# Side-chain edits in a minibinder against 3-dehydroquinate dehydratase

The target is a bacterial 3-dehydroquinate dehydratase, an enzyme of the shikimate pathway. The site combines a beta strand, whose backbone is available for hydrogen bonding, with nearby loops and a helix bearing aromatic and charged side chains.

Target sequence: MKISILNGPNLNMLGRREPEIYGTVTLQEIEAMCREHAMSSGCSVSFHQSNFEGEIVGWIQEAREIASGIILNPAGFTSTSIAILDALKTFPRTIVEVHLANIHRREAFRHFSYVSLAATGVICGLGPYGYLSALDFIRRQESVDGSEGKR

Starting binder, 69 residues: SPNAEQVQFTLDDQGEPLIIIYFRQGKSLDEIKEEAISLLRTAFKAMGDQERFEEAKRQVEETIRELKQ

Computed backbone of the complex, before any changes:
């Protein structure tokens, strides 16, 4: 099972800006956490970040062919990108939207997410650990026979 | 079972953290509860904060109880 993890603009700056909102963890540290967690669960991950909307659209299209699920932290594209929304609507499997902070406690213009219109679920405000929860959710949803959850 | 398309959990009295779970496939409130608790267990275990997990779990249970009324 392969899970595609996609990250929007400015997330490459994590650990260097607004630590009171995002903490001090870097995106590289988040990637390492995700790869370790996925490996312990028998999954593999691809992990990408871009400041360019078109690259994210392209990775979503690629994921349709190779991934069992998408985790997307859309960052600044959350409330602006119909292009990303439309790309996500072509993905026929589980999509989890992740935000490090609780966007509903921030500016009112951040409360709406185009991505949420296509997402299976949204996780906000658990910091980097929201990615781990998203990995577990996708693994459970996309499990063919439930062998990992056998009881 | 209710036909909720979205259940939102506010997980502390300070407004942190928040989990929003969309259930587009008609899950029962009990299924929604168990999934939310599983997601929180993963996050708080990785955080090393069992006390916050127990508080967040209690908030999920309360939210679901209120929705069943």
């Amino acid at each position: 099972m392969k899970i595609s993890i996609l990250n929007g603009p400015n997330l490459n700056m994590l650990g260097r800006r607004e630590p009171e909102i995002y903490g001090t963890v870097t995106l590289q540290e988040i990637e390492a956490m995700c790869r370790e967690h996925a490996m312990s669960s028998g999954c593999s991950v691809s992990f990408h970040q871009s400041n360019f909307e078109g690259e994210i659209v392209g990775w979503i299209q690629e994921a349709r062919e190779i991934a069992s699920g998408i985790i997307l932290n859309p960052a600044g594209f959350t409330s602006t990108s119909i292009a990303i929304l439309d790309a996500l609507k072509t993905f026929p499997r589980t999509i989890v939207e992740v935000h490090l902070a609780n966007i509903h406690r921030r500016e009112a213009f951040r409360h709406f997410s185009y991505v949420s219109l296509a997402a299976t679920g949204v996780i906000c405000g658990l910091g980097p650990y929201g990615y781990l929860s998203a990995l577990d959710f996708i693994r459970r949803q996309e499990s063919v026979d439930g062998s990992e959850g056998k009881r | 079972s209710p036909n909720a398309e979205q259940v939102q959990f506010t997980l502390d009295d300070q407004g942190e953290p928040l989990i929003i779970i969309y259930f587009r496939q008609g899950k029962s409130l009990d299924e929604i509860k168990e999934e939310a608790i599983s997601l929180l267990r993963t996050a708080f275990k990785a955080m090393g904060d069992q006390e916050r997990f127990e508080e967040a779990k209690r908030q999920v249970e309360e939210t679901i109880r209120e929705l069943k009324q």

The binder lays its second strand along the target's V122 to C124 and rests its helix against the target's Y129 to R140. All structures and outcomes here are computed predictions of the interface, not measurements.

## 1. I21->V and R24->S

With I21->V in the second strand and R24->S in the following loop, the variant ranks lower than the start. V21 gains a backbone hydrogen bond with the target's V122, but the short serine loses arginine's bond to the backbone of target A119. That loss may be the cause, though the two edits cannot be separated.

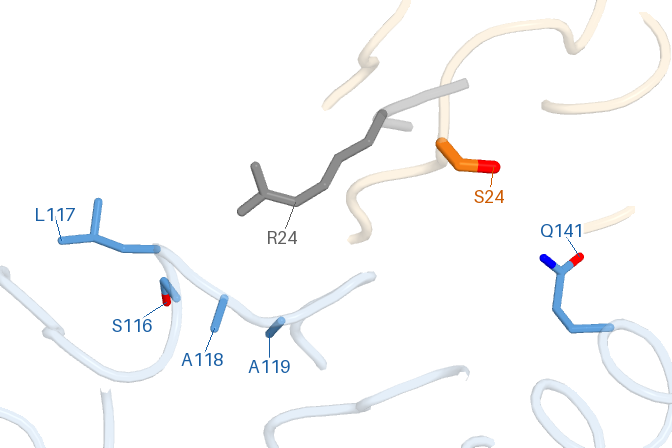
R24->S near the target's S116 to A119 and Q141, with the old side chain gray, the new one orange and target residues blue. These views use one predicted model apiece and draw its polar contacts as dashes; the text goes by what most predictions agree on, which may be fewer bonds.

## 2. K27->Q

K27->Q leaves predicted binding essentially unchanged. Lysine and glutamine both just graze the target's Q141 from this loop, so the positive charge seems to matter little. The start remains the best design so far.

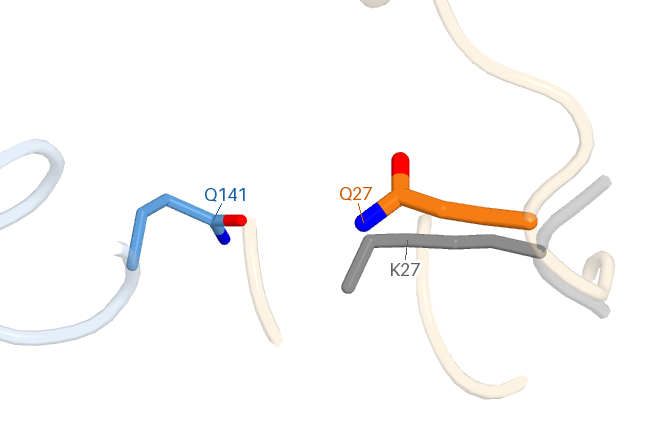
K27->Q beside the target's Q141.

## 3. M47->Y

M47->Y, in the binder's helix, is expected to reduce affinity sharply. Methionine rests against the target's Y129, while tyrosine touches both Y129 and L126. The added contact does not pay off, perhaps because a rigid ring adapts to this surface less well than a flexible chain.

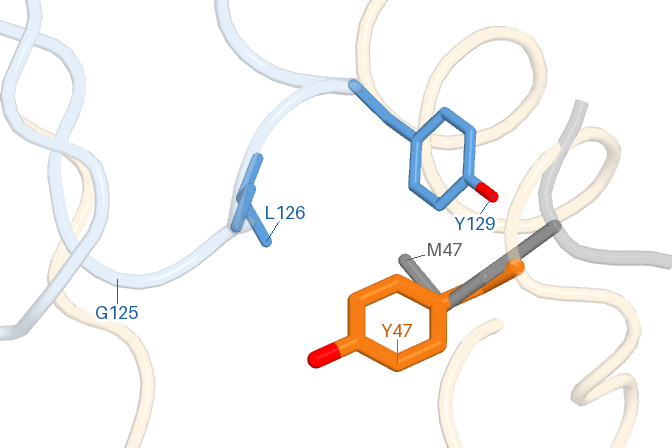
M47->Y with the target's G125, L126 and Y129.

## 4. S38->G

The helix edit S38->G ranks lower. Serine only brushes the target's R140, and glycine makes no lasting contact. Further along, the binder's A43 loses its packing against target L126 and Y129. Glycine tends to destabilize helices, which could explain an effect at that distance.

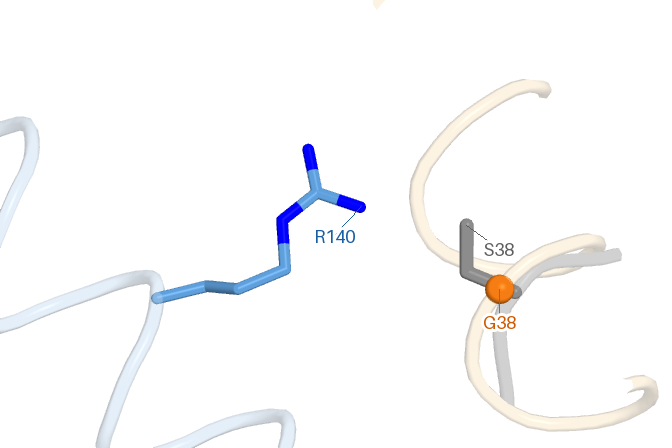
S38->G near the target's R140.

## 5. L39->R

Predicted binding is greatly reduced by L39->R. In the binder's helix, leucine lies against the target's S133 and F137, and its backbone hydrogen-bonds to S133. With arginine, the binder cannot be placed reliably. A long, charged side chain probably suits this partly hydrophobic patch poorly.

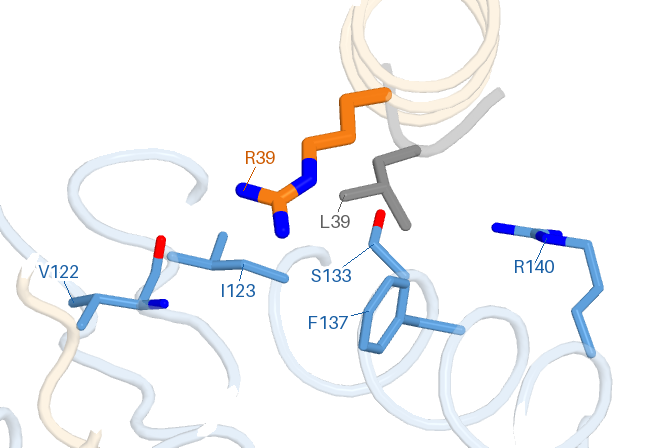
L39->R laid onto the earlier design's pose, with the target's I123, S133, F137 and R140.

## 6. F23->K

F23->K, in the second strand, ranks higher and becomes the best design so far. Phenylalanine grazes only the target's T120, whereas lysine lightly touches A118, A119 and T120. A flexible, polar chain may be more at home beside these small residues and their backbone groups.

Elsewhere, binder E16 now meets target N102 and R105, and binder K27 hydrogen-bonds to target Q141, while the salt bridge from binder E35 to target R140 is lost. Some of the benefit may therefore be indirect.

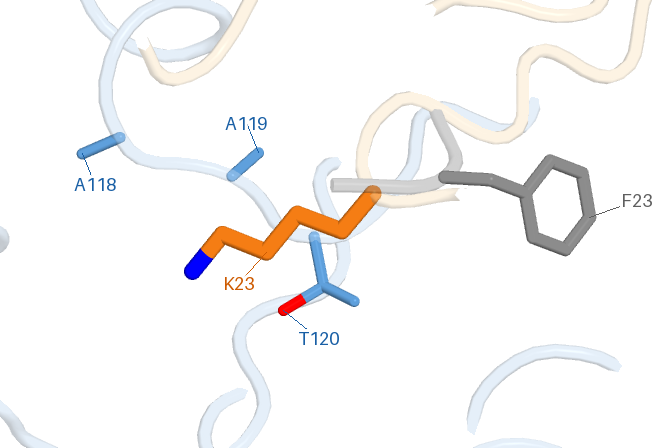
F23->K beside the target's A118, A119 and T120.

## 7. M47->F

M47->F ranks far lower than the best design so far. Both side chains contact the target's Y129, but distant contacts rearrange: binder P17 and L18 gain packing, while binder Q14 and G15 lose backbone hydrogen bonds to target R105 and N102. Phenylalanine and tyrosine both fare badly at position 47, which points to the ring more than to tyrosine's hydroxyl.

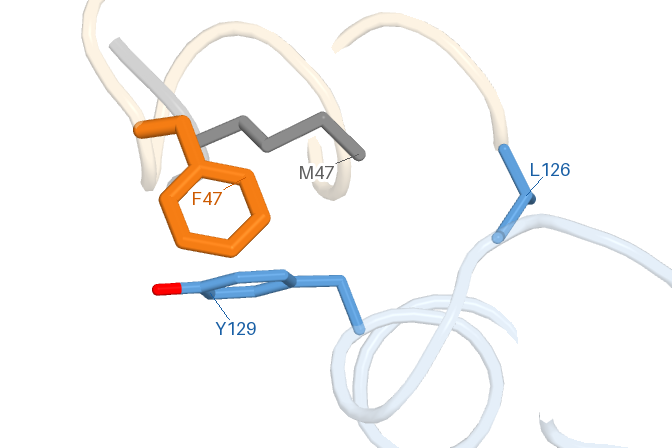
M47->F with the target's L126 and Y129.

## 8. E35->Y

With E35->Y in the helix, predicted binding is strongly reduced. Glutamate only skims the target's F137, R140 and Q141 in this design, while tyrosine presses against all three and hydrogen-bonds to Q141. However, binder K27 loses its own bond to that glutamine, and binder A43 and P17 lose their packing against target Y129 and G125, respectively. The bulky ring may gain local contact at the expense of the overall fit.

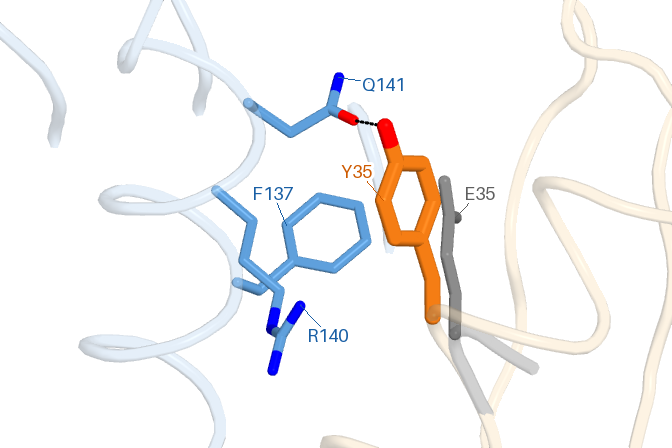
E35->Y with the target's F137, R140 and Q141.

## 9. G15->Y

The loop edit G15->Y ranks about the same and is not kept. Glycine's backbone hydrogen-bonds to the target's N102, whereas tyrosine finds no stable partner. Binder P17 takes over a bond to target N102 and settles against target R105, which loses its links to binder Q14 and E16. These gains and losses appear to cancel.

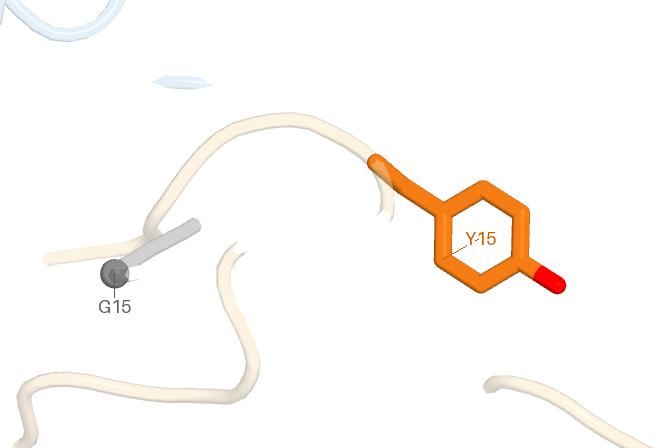
G15->Y with the old binder laid onto the new pose and no target residue close enough to draw.

## 10. N3->Y and P17->M

Together, N3->Y and P17->M leave predicted binding about level, and neither is carried forward. Position 3, in a loop, has no persistent target contact before or after. In the second strand, methionine covers the target's G125 and L126 as proline does, suggesting that either nonpolar side chain can serve. Binder Y22 gains a hydrogen bond to target S116, while binder E16 loses its salt bridge to target R105.

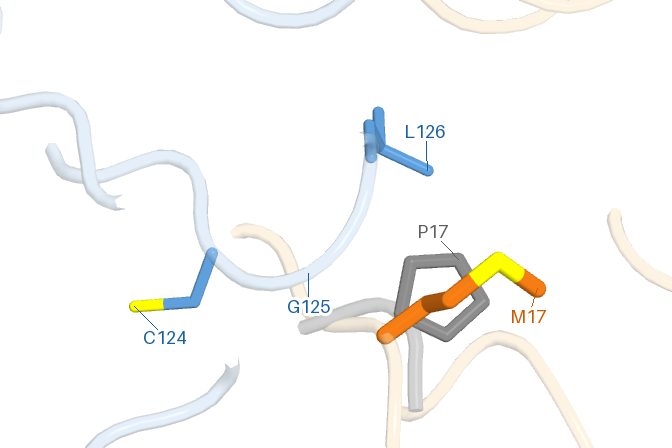
P17->M with the target's C124, G125 and L126.

## 11. A43->E

A43->E is expected to reduce affinity greatly. Alanine's methyl group sits between the binder's helix and the target's Y129, and the glutamate variant has no dependable bound arrangement. There is probably too little room here for a larger side chain, especially one whose charge would be shielded from water.

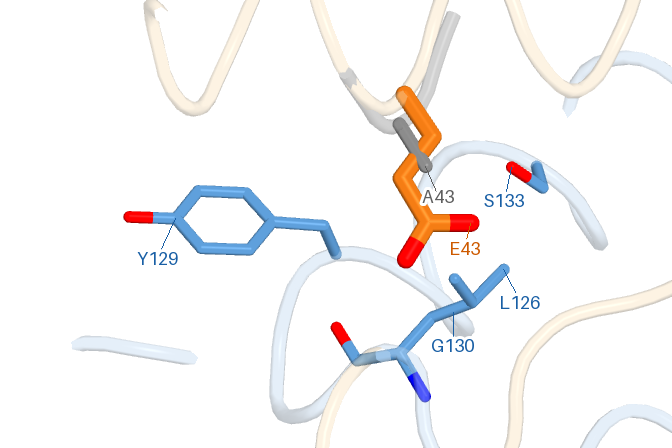
A43->E laid onto the earlier design's pose, with the target's L126, Y129, G130 and S133.

## 12. Q14->N

Q14->N makes little difference to the ranking and is set aside. From its loop, glutamine hydrogen-bonds to the target's R105 through both backbone and side chain. Asparagine, one carbon shorter, holds neither bond. They seem to contribute little, as is common where water competes for polar groups.

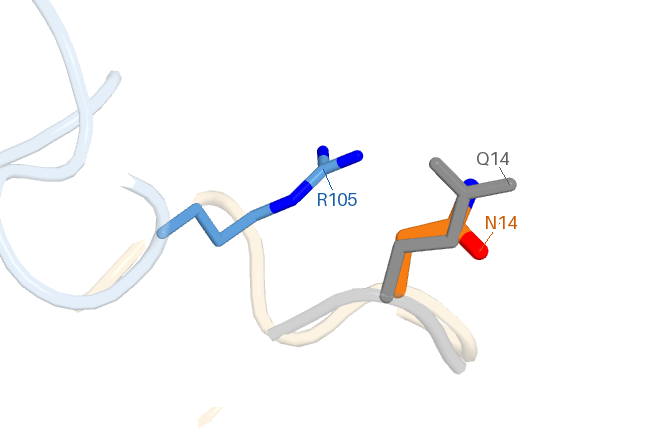
Q14->N near the target's R105.

## 13. K27->L and L39->I

Predicted binding is improved by K27->L with L39->I, and both join F23->K in the best design so far. Isoleucine keeps leucine's contacts with the target's S133 and F137 and also reaches I123 on the target's strand. In the loop, L27 gives up lysine's hydrogen bond to target Q141, while nearby binder R24 gains bonds to the backbone of target S116 and A119.

A closer hydrophobic fit at position 39 is a plausible explanation, but neither edit is tested alone, so the credit belongs to the pair.

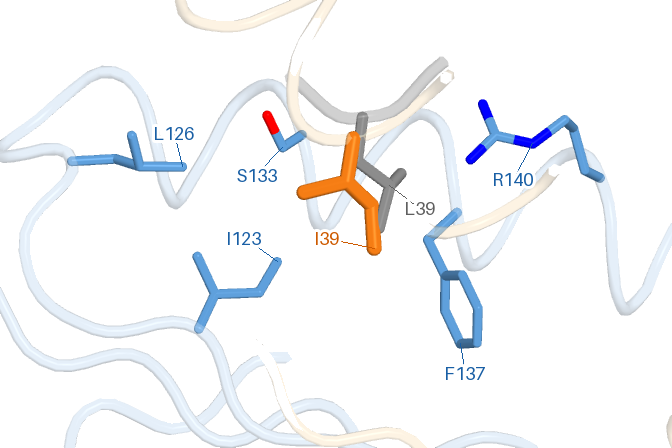
L39->I with the target's I123, L126, S133, F137 and R140.

## 14. G15->L

The G15->L variant ranks far lower. Glycine bonds through its backbone to the target's N102, and with leucine the binder's position becomes uncertain. It is tempting to conclude that this loop needs glycine, yet the larger tyrosine is tolerated in variant 9, on an earlier design. The contacts do not explain the difference.

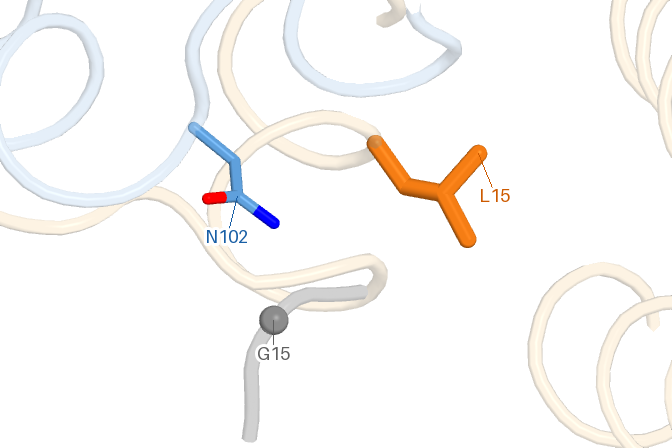
G15->L laid onto the earlier design's pose, near the target's N102.

## 15. L11->D and D13->Q

L11->D and D13->Q, both in the first strand, leave predicted binding roughly unchanged and are not retained. Neither position engages the target steadily, which may be why moving a negative charge between them is tolerated. New contacts elsewhere, including binder F44 against target L126, bring no clear benefit.

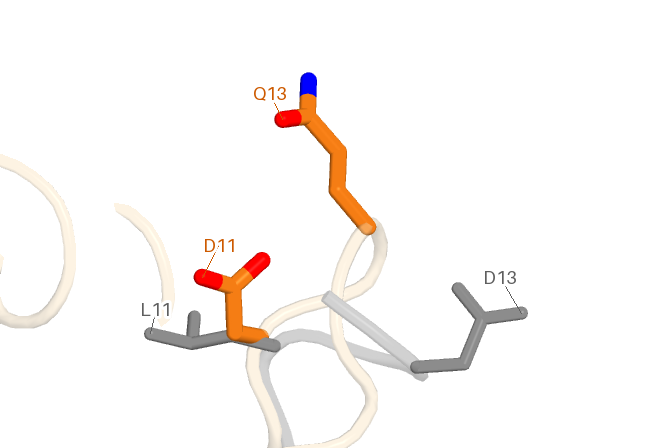
L11->D and D13->Q with the old binder laid onto the new pose and no target residue close enough to draw.

## 16. Y22->F

Y22->F, in the second strand, ranks about level, so tyrosine stays. Both residues make a backbone hydrogen bond with the target's T120 and lie against T120, G121 and V122. Phenylalanine also reaches target S116 and A119. The hydroxyl appears dispensable in this pose.

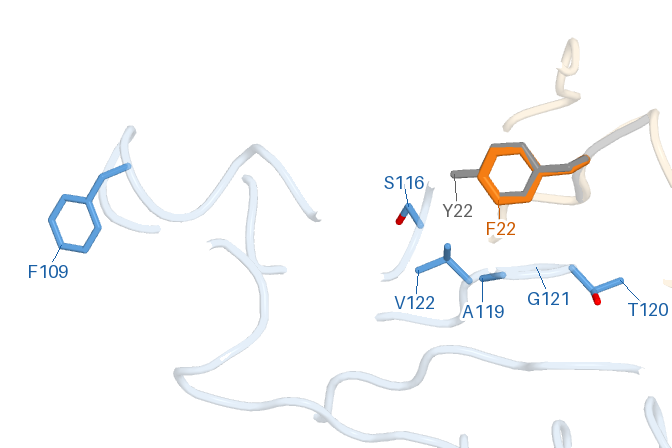
Y22->F with the target's F109, S116 and A119 to V122.

## 17. L18->I

L18->I, also in the second strand, is expected to enhance affinity and is kept. Leucine contacts the target's C124 and pairs with its backbone. Isoleucine instead rests against target L126, and the binder shifts so that its I19 takes over the backbone pairing. Binder P17 moves from target L126 to N102, and binder G15 loses its bond to that asparagine.

The strand pairing thus slips by one residue. Isoleucine's branching near the backbone suits strands and may encourage the new alignment, so the gain probably involves more than one side chain.

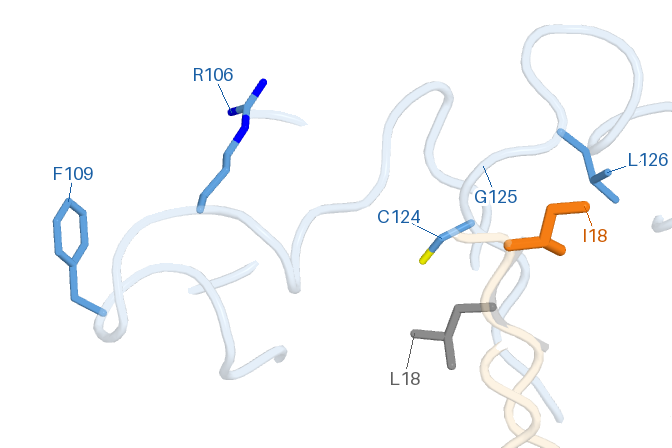
L18->I with the target's R106, F109, C124, G125 and L126.

## The final design

The best design overall carries L18->I, F23->K, K27->L and L39->I. It ranks far higher than the start, and its interface is predicted with confidence.

Final sequence: SPNAEQVQFTLDDQGEPIIIIYKRQGLSLDEIKEEAISILRTAFKAMGDQERFEEAKRQVEETIRELKQ

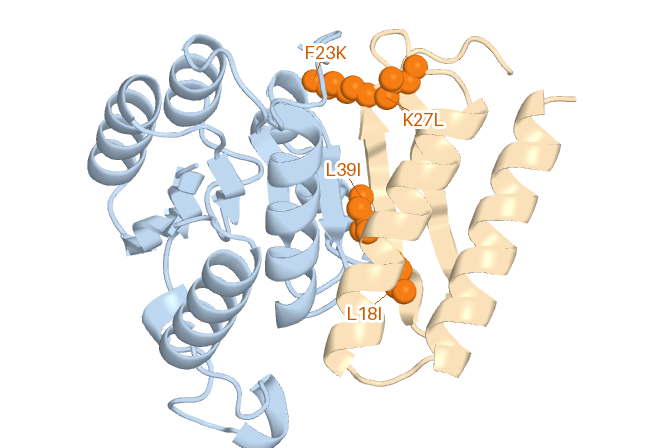
The whole final complex, with the target pale blue, the binder pale orange and side chains that differ from the start as orange spheres.

## What this target wants from a binder

The predictions favor a strand that pairs with the target's own. In the final design, binder I19, I21 and K23 make backbone hydrogen bonds with target C124, V122 and T120, respectively. Isoleucine is preferred to leucine at binder position 18, against target L126. Lysine is preferred to phenylalanine at 23, where it ends up bonding to the backbone of target L117 and A119.

They also favor a helix with a compact, mostly nonpolar face. Binder I39 meets target I123, S133 and F137, while the binder's small A43 and flexible M47 cover target L126 and Y129, helped by binder F44 and A46. Polar contacts border this patch: binder T42 hydrogen-bonds to target D136, and binder E35 forms a salt bridge with target R140.

On the binder, the predictions argue against arginine at 39, glutamate at 43, aromatic rings at 47, tyrosine at 35, glycine at 38 and leucine at 15. Extra contact alone is a poor guide, and the modelled interface seems to do best with side chains that let the strand and helix sit against the target together.